Side-chain swaps in an antibody Fv against a YpoC-like protein

The target was a YpoC-like domain-containing protein from Litchfieldia salsa, possibly a single domain of it.

Target sequence: MLEQETKFKIPSDFFHPLFFSCDANHLLKIEPDIKETLKSSPFIFDIAFISSHTDVLKPWEEQSTFFPLLMELWNDEKKELNALFKIRDRKKVKARMIKALGYYVQFLNWSNGQAVRELKNWQTSISNLNNKPINAVERLEFIIVKPDQYHSFIQLSQLFEESVKQYYKKLALRKK

Starting heavy and light chains, each numbered sequentially: VH: QVQLQESGAEVMKPGASVKISCKATGYTSTYSYVEWVKQRPGHGLEWIGEILPGFDETYYNEKFKGKATFTADTSSNTAYMQLSSLTSEDSAVYYCARDYHRYQYWGQGTTLTVSS VL: DIELTQSPATLSVTPGDSVSLSCRASQSVGRSLHWYQQKSHESPRLLIKYVDQLMSGIPSRFSGSGSGTDFTLSINSVETEDFGMYFCQQTNSGPKTFGGGTKLEIK

Predicted complex (target, then binder):
């Protein structure tokens, strides 16, 4: 119930070497500020849903609240990443790319009206989405395999732009 | 034409080791988890563990630590499971499973018989 | 380890009948419960992920429901090709575990 929304154990299907180590006991928690929660606790709203917690917000049902915040976070990461690529700090680039990739995976699923259900079998999960960029699985795989490369950052930026454009085009068509 | 092909059936003596292979054909990627499952009558299906080729990530069900060892060869898109110190309890059908695009694929199963 | 108890152990039906198969978990698995079919001498086949997500290529007569500890697989108007074993699986915590299965057989 309400106590459940303060700390959440990460389900096994969210384990992935980039996002959550299977060797560590991670507890994610919701902070009072939504933007800070998104920044510090990746996938926490999805994990709450998969864990059957009913008192936690569902971003795929609250897109007008969550998407502007995700865009702010993504813009902040783009700024940091541009700076880090100039000084060729590949370790810090990798950490920031993983964070930005998490924002994109959440946006992509939420814009399709659903939670992120797993990170382990993300290829099949993405393949089955109705609204996604062309060749999204192959493009995301390139990023996941080599997240510290400049071309991965360019690719992530393109995916984000394409998905945001698709979302707002679809939103405009609904109002007609 | 996407498939997982496992190595053929094996008959082994107690104490021996065996290495079962799982080759992916028709895949364009090597970066998905390969899962291993044991099936024997009366014990149902048991998850042994998994490996993520290319990331050096393995995870074993505690029951199979020390019994099973996973490896993978990304150049041939082939995963391997070695079973050591075989006993009659290891007699079973062993499956590999792996996602690709919209589907989850399973190998045909490898029957292992351990008898004295 | 999380135990999954399936019932009934065997379900005898005539093609055209509608059936429900039960899976109960020893503790909450949230929505991380999946359904597999296995026909004689074949590998398992994933039917449904995460309670109610029907996999591509699986007929729409299959559906799933439940959450937490109690889950149901439903088959509307069973066809002759549906006979075989059905297993539930949880992937929420600990080692992944399977139920003991329900055999769906022709009456």
């Amino acid at each position: 119930m309400l106590e459940q929304e303060t700390k959440f154990k990460i389900p096994s299907d969210f384990f992935h070497p980039l996002f959550f180590s299977c060797d560590a006991n991670h507890l994610l928690k919701i902070e009072p500020d939504i933007k800070e929660t998104l920044k510090s606790s990746p996938f926490i709203f999805d994990i709450a849903f998969i864990s059957s917690h009913t008192d936690v917000l569902k971003p795929w049902e609250e897109q007008s609240t969550f998407f502007p915040l995700l865009m702010e976070l993504w813009n902040d990461e783009k700024k940091e990443l541009n700076a880090l690529f100039k000084i060729r700090d590949r370790k810090k680039v990798k950490a920031r790319m993983i964070k930005a990739l998490g924002y994109y995976v959440q946006f992509l699923n939420w814009s399709n009206g659903q939670a992120v259900r797993e990170l382990k079998n993300w290829q099949t999960s993405i393949s089955n989405l109705n609204n996604k960029p062309i060749n999204a699985v192959e493009r995301l795989e390139f990023i996941i395999v080599k997240p510290d490369q400049y071309h991965s950052f360019i690719q992530l930026s393109q995916l984000f732009e394409e998905s945001v454009k698709q979302y707002y085009k679809k939103l405009a068509l609904r109002k007609k | 034409q996407v498939q997982l092909q496992e190595s053929g059936a094996e008959v082994m003596k107690p104490g021996a080791s065996v290495k079962i292979s799982c080759k992916a054909t028709g895949y364009t990627s090597t970066y998905s988890y390969v899962e291993w499952v044991k099936q024997r009558p009366g014990h149902g299906l048991e998850w042994i563990g998994e490996i993520l080729p290319g990331f050096d990530e393995t995870y074993y069900n505690e029951k199979f630590k020390g019994k099973a060892t996973f490896t993978a060869d990304t150049s041939s898109n082939t995963a391997y499971m070695q079973l050591s110190s075989l006993t009659s309890e290891d007699s079973a059908v062993y499956y590999c499973a792996r996602d690709y695009h919209r589907y989850q694929y399973w190998g045909q199963g490898t029957t292992l018989t351990v008898s004295s | 380890d999380i135990e999954l108890t399936q019932s009934p152990a065997t379900l005898s039906v005539t093609p055209g009948d509608s059936v429900s198969l039960s899976c109960r978990a020893s503790q909450s698995v949230g929505r991380s419960l999946h359904w597999y079919q296995q026909k004689s001498h074949e590998s398992p086949r994933l039917l449904i992920k995460y309670v109610d997500q029907l996999m591509s290529g699986i007929p729409s007569r299959f559906s799933g429901s439940g959450s937490g500890t109690d889950f149901t697989l439903s088959i509307n108007s069973v066809e002759t090709e549906d006979f075989g074993m059905y297993f539930c699986q949880q992937t929420n915590s600990g080692p992944k575990t399977f139920g003991g299965g329900t055999k769906l057989e022709i009456k």

All structures here were predicted, and every verdict on binding was computed from their interfaces rather than measured.

The first mutant, heavy Tyr33→Trp, ranked about level with the starting design, which served as the reference. The tyrosine in CDR-H1 lay against target Lys120, and the tryptophan did the same, presumably because either ring offers a flat face to the lysine's aliphatic stem. Elsewhere, heavy Tyr59 met target Cys22 and the backbone of light Gly94 hydrogen-bonded to target Ser12, but these additions brought no net benefit, and the tyrosine stayed.

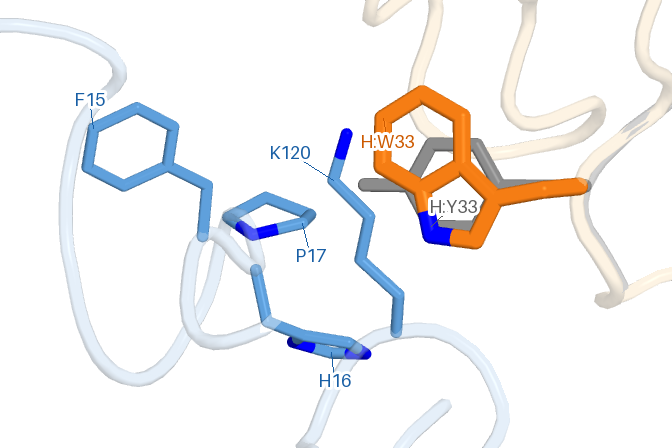
Heavy Tyr33→Trp, with the old side chain in gray, the new one in orange, and target Phe15, His16, Pro17 and Lys120 in blue. Only one of the repeated predictions is pictured each time, with dashes for its possible hydrogen bonds; the discussion ignores those that don't recur across predictions.

Heavy Phe55→Thr was predicted to impair binding severely. From CDR-H2, the phenyl ring had rested on target Pro17 and Ile144, whereas threonine made no lasting contact. A short, partly polar side chain probably could not span that hydrophobic patch. Heavy Asp99 also lost its hold on target Thr124, and light Arg31 its packing against target Ile50. New contacts from heavy Ser29, Tyr31 and Tyr59 did not compensate.

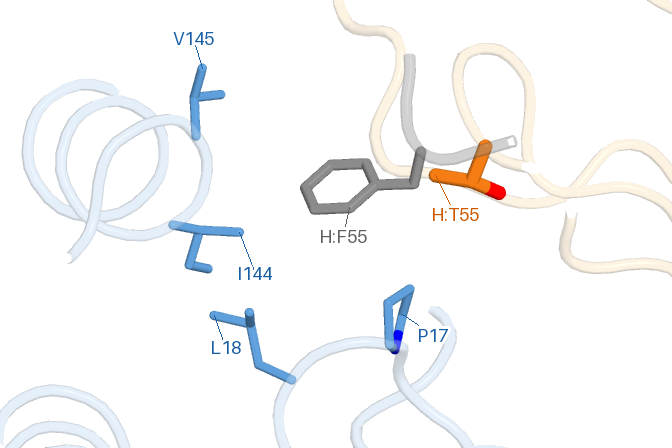
Heavy Phe55→Thr, shown with target Pro17, Leu18, Ile144 and Val145.

With light Ser56→Lys, the predicted effect was neutral. This CDR-L2 serine had hydrogen-bonded to target Asn128, and the lysine found no steady partner. The bond seemed to be worth little, as is common for exposed polar contacts that water can replace. The reference was unchanged.

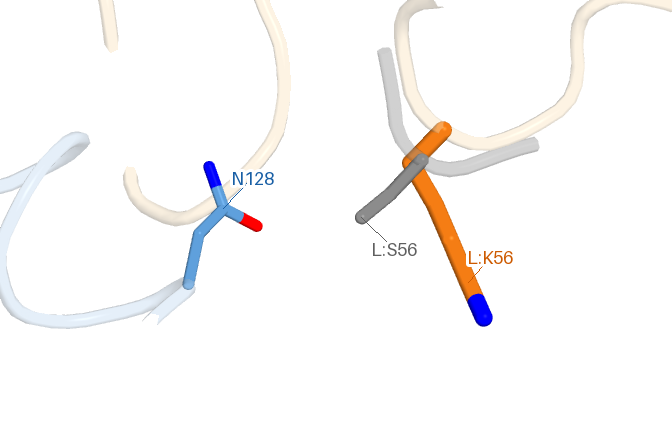
Light Ser56→Lys beside target Asn128.

The mutant carrying light Tyr50→Lys ranked far lower. The tyrosine, also in CDR-L2, had hydrogen-bonded to target Asp13 while lying against target Arg117 and Glu118. Lysine might seem a match for the two acids, but the complex could no longer be modelled with confidence, so its contacts were unknown. The site likely needed the broad ring and well-placed hydroxyl more than a flexible positive charge.

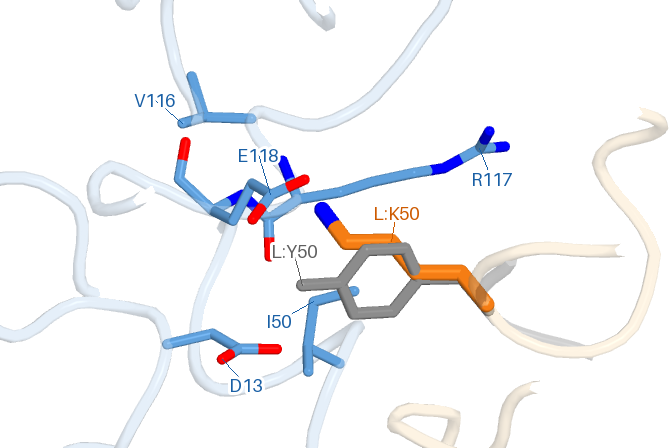
Light Tyr50→Lys, laid onto the reference pose, with target Asp13, Ile50, Val116, Arg117 and Glu118.

Heavy Tyr33→Val also ranked much worse than the reference. Where the tyrosine had supported target Lys120, the valine mutant gave no reliable binding arrangement to inspect. Since tryptophan had been tolerated, the simplest reading was that this position needed a large ring, and that valine was too short to do the same job.

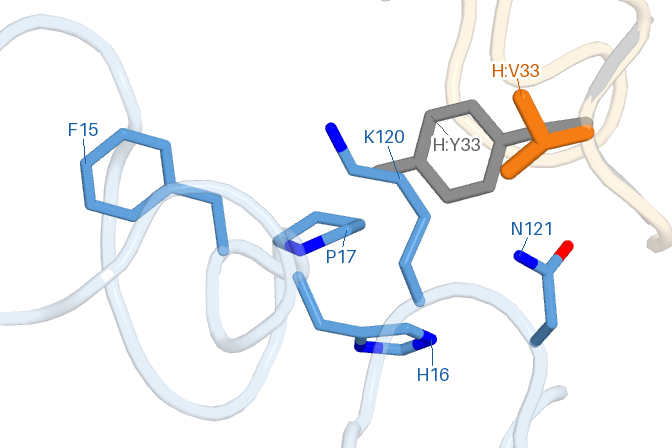
Heavy Tyr33→Val, superimposed on the reference pose, with target Phe15, His16, Pro17, Lys120 and Asn121.

The predicted effect of heavy Arg102→Tyr was strongly negative. This CDR-H3 arginine had lain along target Ser127 and Asn128, hydrogen-bonding to the backbone of the former and to the latter. It also sat near the like charge of target Lys132. Tyrosine removed that charge, yet the mutant could not be placed confidently on the target. Arginine's reach and multiple hydrogen-bond donors may have mattered more than any repulsion, or the rigid ring may have disturbed the loop.

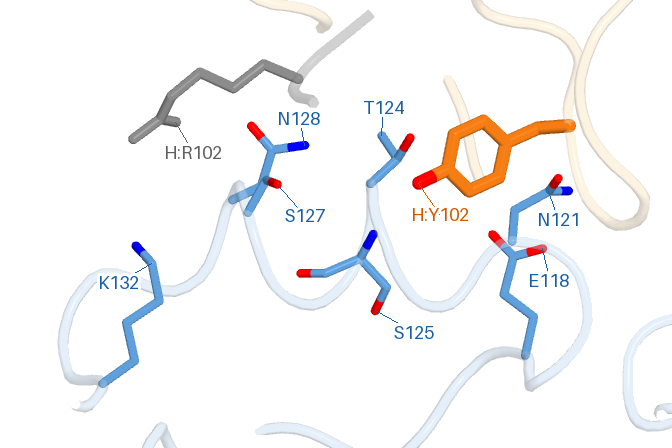
Heavy Arg102→Tyr, overlaid on the reference pose, with target Glu118, Asn121, Thr124, Ser125, Ser127, Asn128 and Lys132.

Light Gly30→Lys ranked far below the reference. The glycine in CDR-L1 only grazed target Ile50, Ser51 and Ser52, and with lysine the docking became uncertain. Such faint contacts did not explain the size of the loss. There may have been little room for a side chain, or the loop may have relied on backbone angles that glycine adopts most easily.

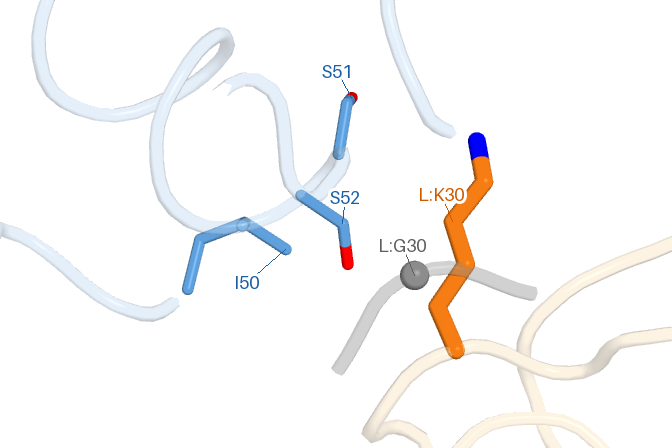
Light Gly30→Lys next to target Ile50, Ser51 and Ser52.

For heavy Glu57→Ile, the modelled interface deteriorated sharply. The CDR-H2 glutamate had leaned on target Pro17, a contact that a hydrophobic residue might be expected to keep, but the isoleucine mutant yielded no trustworthy pose. That contact alone did not account for the result. Branching close to the backbone or the loss of charge could have been responsible.

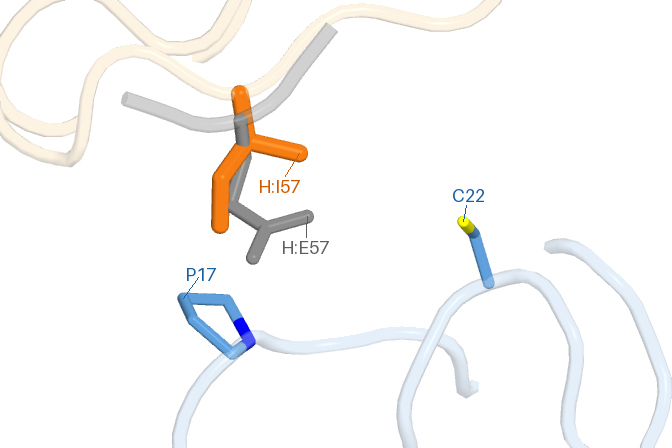
Heavy Glu57→Ile, shown with target Pro17 and Cys22.

Light Arg31→Leu was predicted to improve binding, and this mutant became the reference. Both side chains sat against target Phe49 and Ile50, and the main-chain hydrogen bond between this CDR-L1 position and target Ile50 survived. Arginine had apparently been serving as a hydrophobic residue, a role leucine could fill without bringing a charge to a nonpolar surface. Farther away, heavy Tyr59 touched target Cys22, heavy Arg102 lost its bond to target Asn128, and light Lys96 no longer sat close to the like charge of target Lys120, so the gain may not have been purely local.

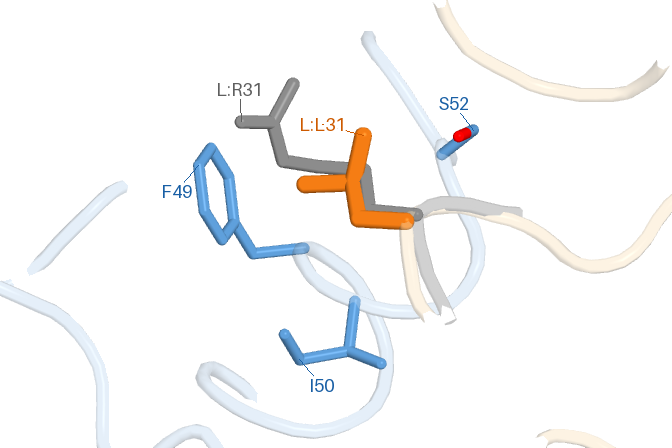
Light Arg31→Leu with target Phe49, Ile50 and Ser52.

On this new background, light Gly30→Tyr ranked far worse. The ring settled against target Ser51, where glycine had made only glancing contact, so the extra packing did not itself explain the drop. As with lysine, crowding or strain in the loop probably cost more than the side chain could offer. Glycine was retained.

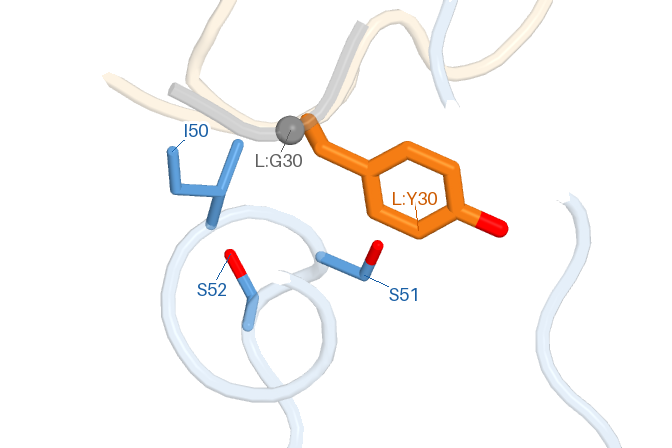
Light Gly30→Tyr alongside target Ile50, Ser51 and Ser52.

Heavy Ser29→Arg left the ranking essentially unchanged. The CDR-H1 serine had hydrogen-bonded to target Glu141, but the arginine merely brushed that acid and formed no salt bridge. The backbone of heavy Tyr31 picked up a hydrogen bond to the same glutamate, perhaps offsetting the loss. The swap was not carried forward.

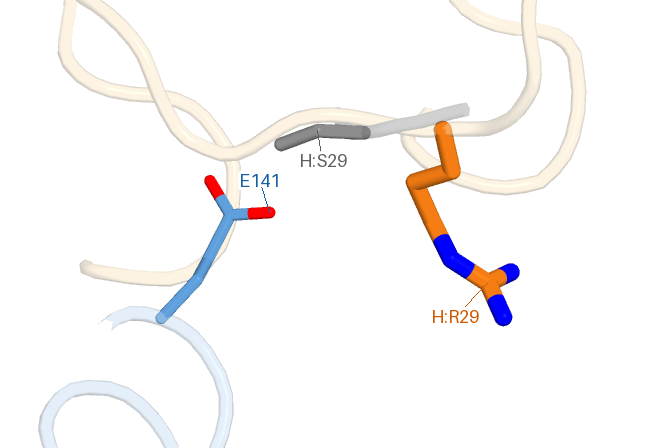
Heavy Ser29→Arg near target Glu141.

With light Asn92→Phe, the modelled interface improved, and the swap joined light Leu31 in the reference. The asparagine in CDR-L3 had bonded to target Ser12 through its backbone, which left the side chain free to change. Phenylalanine preserved those bonds and added packing against target Pro11 and Ser51. Aromatic rings sit well on proline, making this the likely source of the gain. It came even though heavy Asp99 lost its packing against target Thr124 and light Lys96 was again close to target Lys120.

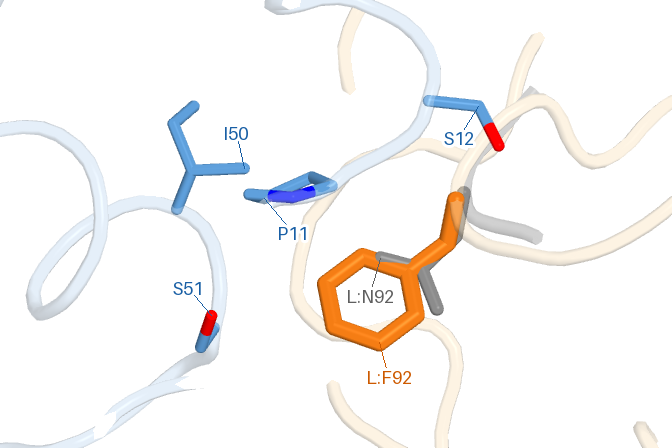
Light Asn92→Phe with target Pro11, Ser12, Ile50 and Ser51.

Heavy Tyr33→Arg was predicted to impair binding greatly. The Fv adopted a different pose, in which the arginine formed salt bridges with target Asp33 and Glu36 in place of the tyrosine's contact with target Lys120. Those bridges belonged to a much poorer arrangement. In the original pose, arginine would have replaced a ring with a positive charge beside a lysine. Together with the tryptophan and valine mutants, this pointed to a need for an aromatic residue.

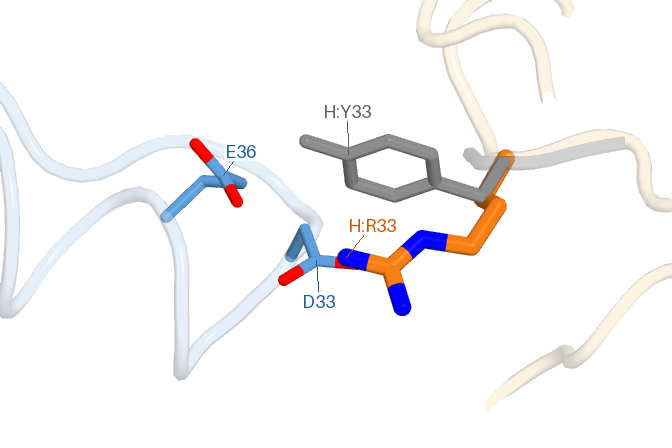
Heavy Tyr33→Arg, with the reference binder laid onto the mutant's pose, beside target Asp33 and Glu36.

Light Ser32→Gly ranked neither higher nor lower to any real degree. The CDR-L1 serine had only skimmed target Ile50, and glycine made no persistent contact. This side chain appeared to contribute little, but removing it offered no advantage, so the reference kept it.

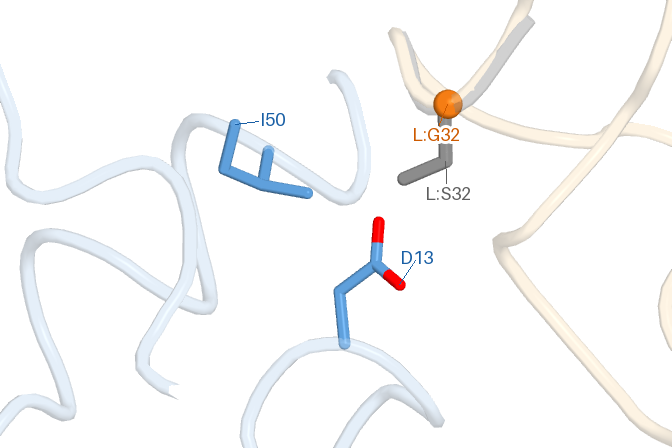
Light Ser32→Gly, shown with target Asp13 and Ile50.

For light Gly30→Pro, the predicted effect was negative, though less severe than for lysine or tyrosine. Proline pressed against target Ser51, which glycine had scarcely reached, and again the added contact did not pay. All three replacements were consistent with a tight spot or a loop shape suited to glycine, with compact proline perhaps the least intrusive. The swap was dropped.

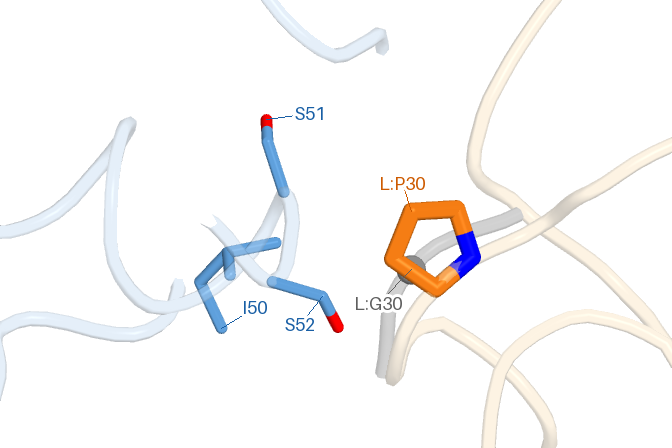
Light Gly30→Pro next to target Ile50, Ser51 and Ser52.

The best design overall therefore carried two swaps, light Arg31→Leu and light Asn92→Phe. It ranked far higher than the starting design, and its interface was predicted with confidence.

Final heavy and light chains: VH: QVQLQESGAEVMKPGASVKISCKATGYTSTYSYVEWVKQRPGHGLEWIGEILPGFDETYYNEKFKGKATFTADTSSNTAYMQLSSLTSEDSAVYYCARDYHRYQYWGQGTTLTVSS VL: DIELTQSPATLSVTPGDSVSLSCRASQSVGLSLHWYQQKSHESPRLLIKYVDQLMSGIPSRFSGSGSGTDFTLSINSVETEDFGMYFCQQTFSGPKTFGGGTKLEIK

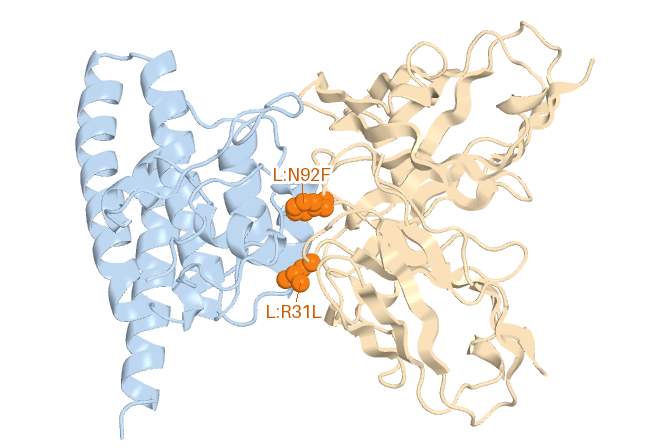
The whole final complex, with the target in pale blue, the Fv in pale orange, and the side chains that differ from the start as orange spheres.

For this target, the predictions favored hydrophobic side chains where the light chain already held on through backbone hydrogen bonds: leucine at light 31 against target Phe49 and Ile50, and phenylalanine at light 92 against target Pro11 and Ser51. They also favored keeping three aromatic anchors. These were tyrosine or tryptophan at heavy 33 against target Lys120, phenylalanine at heavy 55 on target Pro17 and Ile144, and tyrosine at light 50 among target Asp13, Ile50, Arg117 and Glu118.

Around those anchors, the modelled interface retained salt bridges from heavy Glu50 to target Lys120 and from light Lys49 to target Glu118. It also kept hydrogen bonds from heavy Asp99 and His101 to target Thr124 and from light Thr91 to target Asp13, though none of these binder positions was varied. Heavy Glu57 and Arg102 were best left alone, on the evidence of one swap each and although the arginine made no steady contact in the final model. Heavy 29, light 32 and light 56 tolerated the swaps tried without gaining from them. The predictions argued against trading the aromatic anchors for small or positively charged residues, and against replacing the glycine at light 30, even when the new side chain added a contact.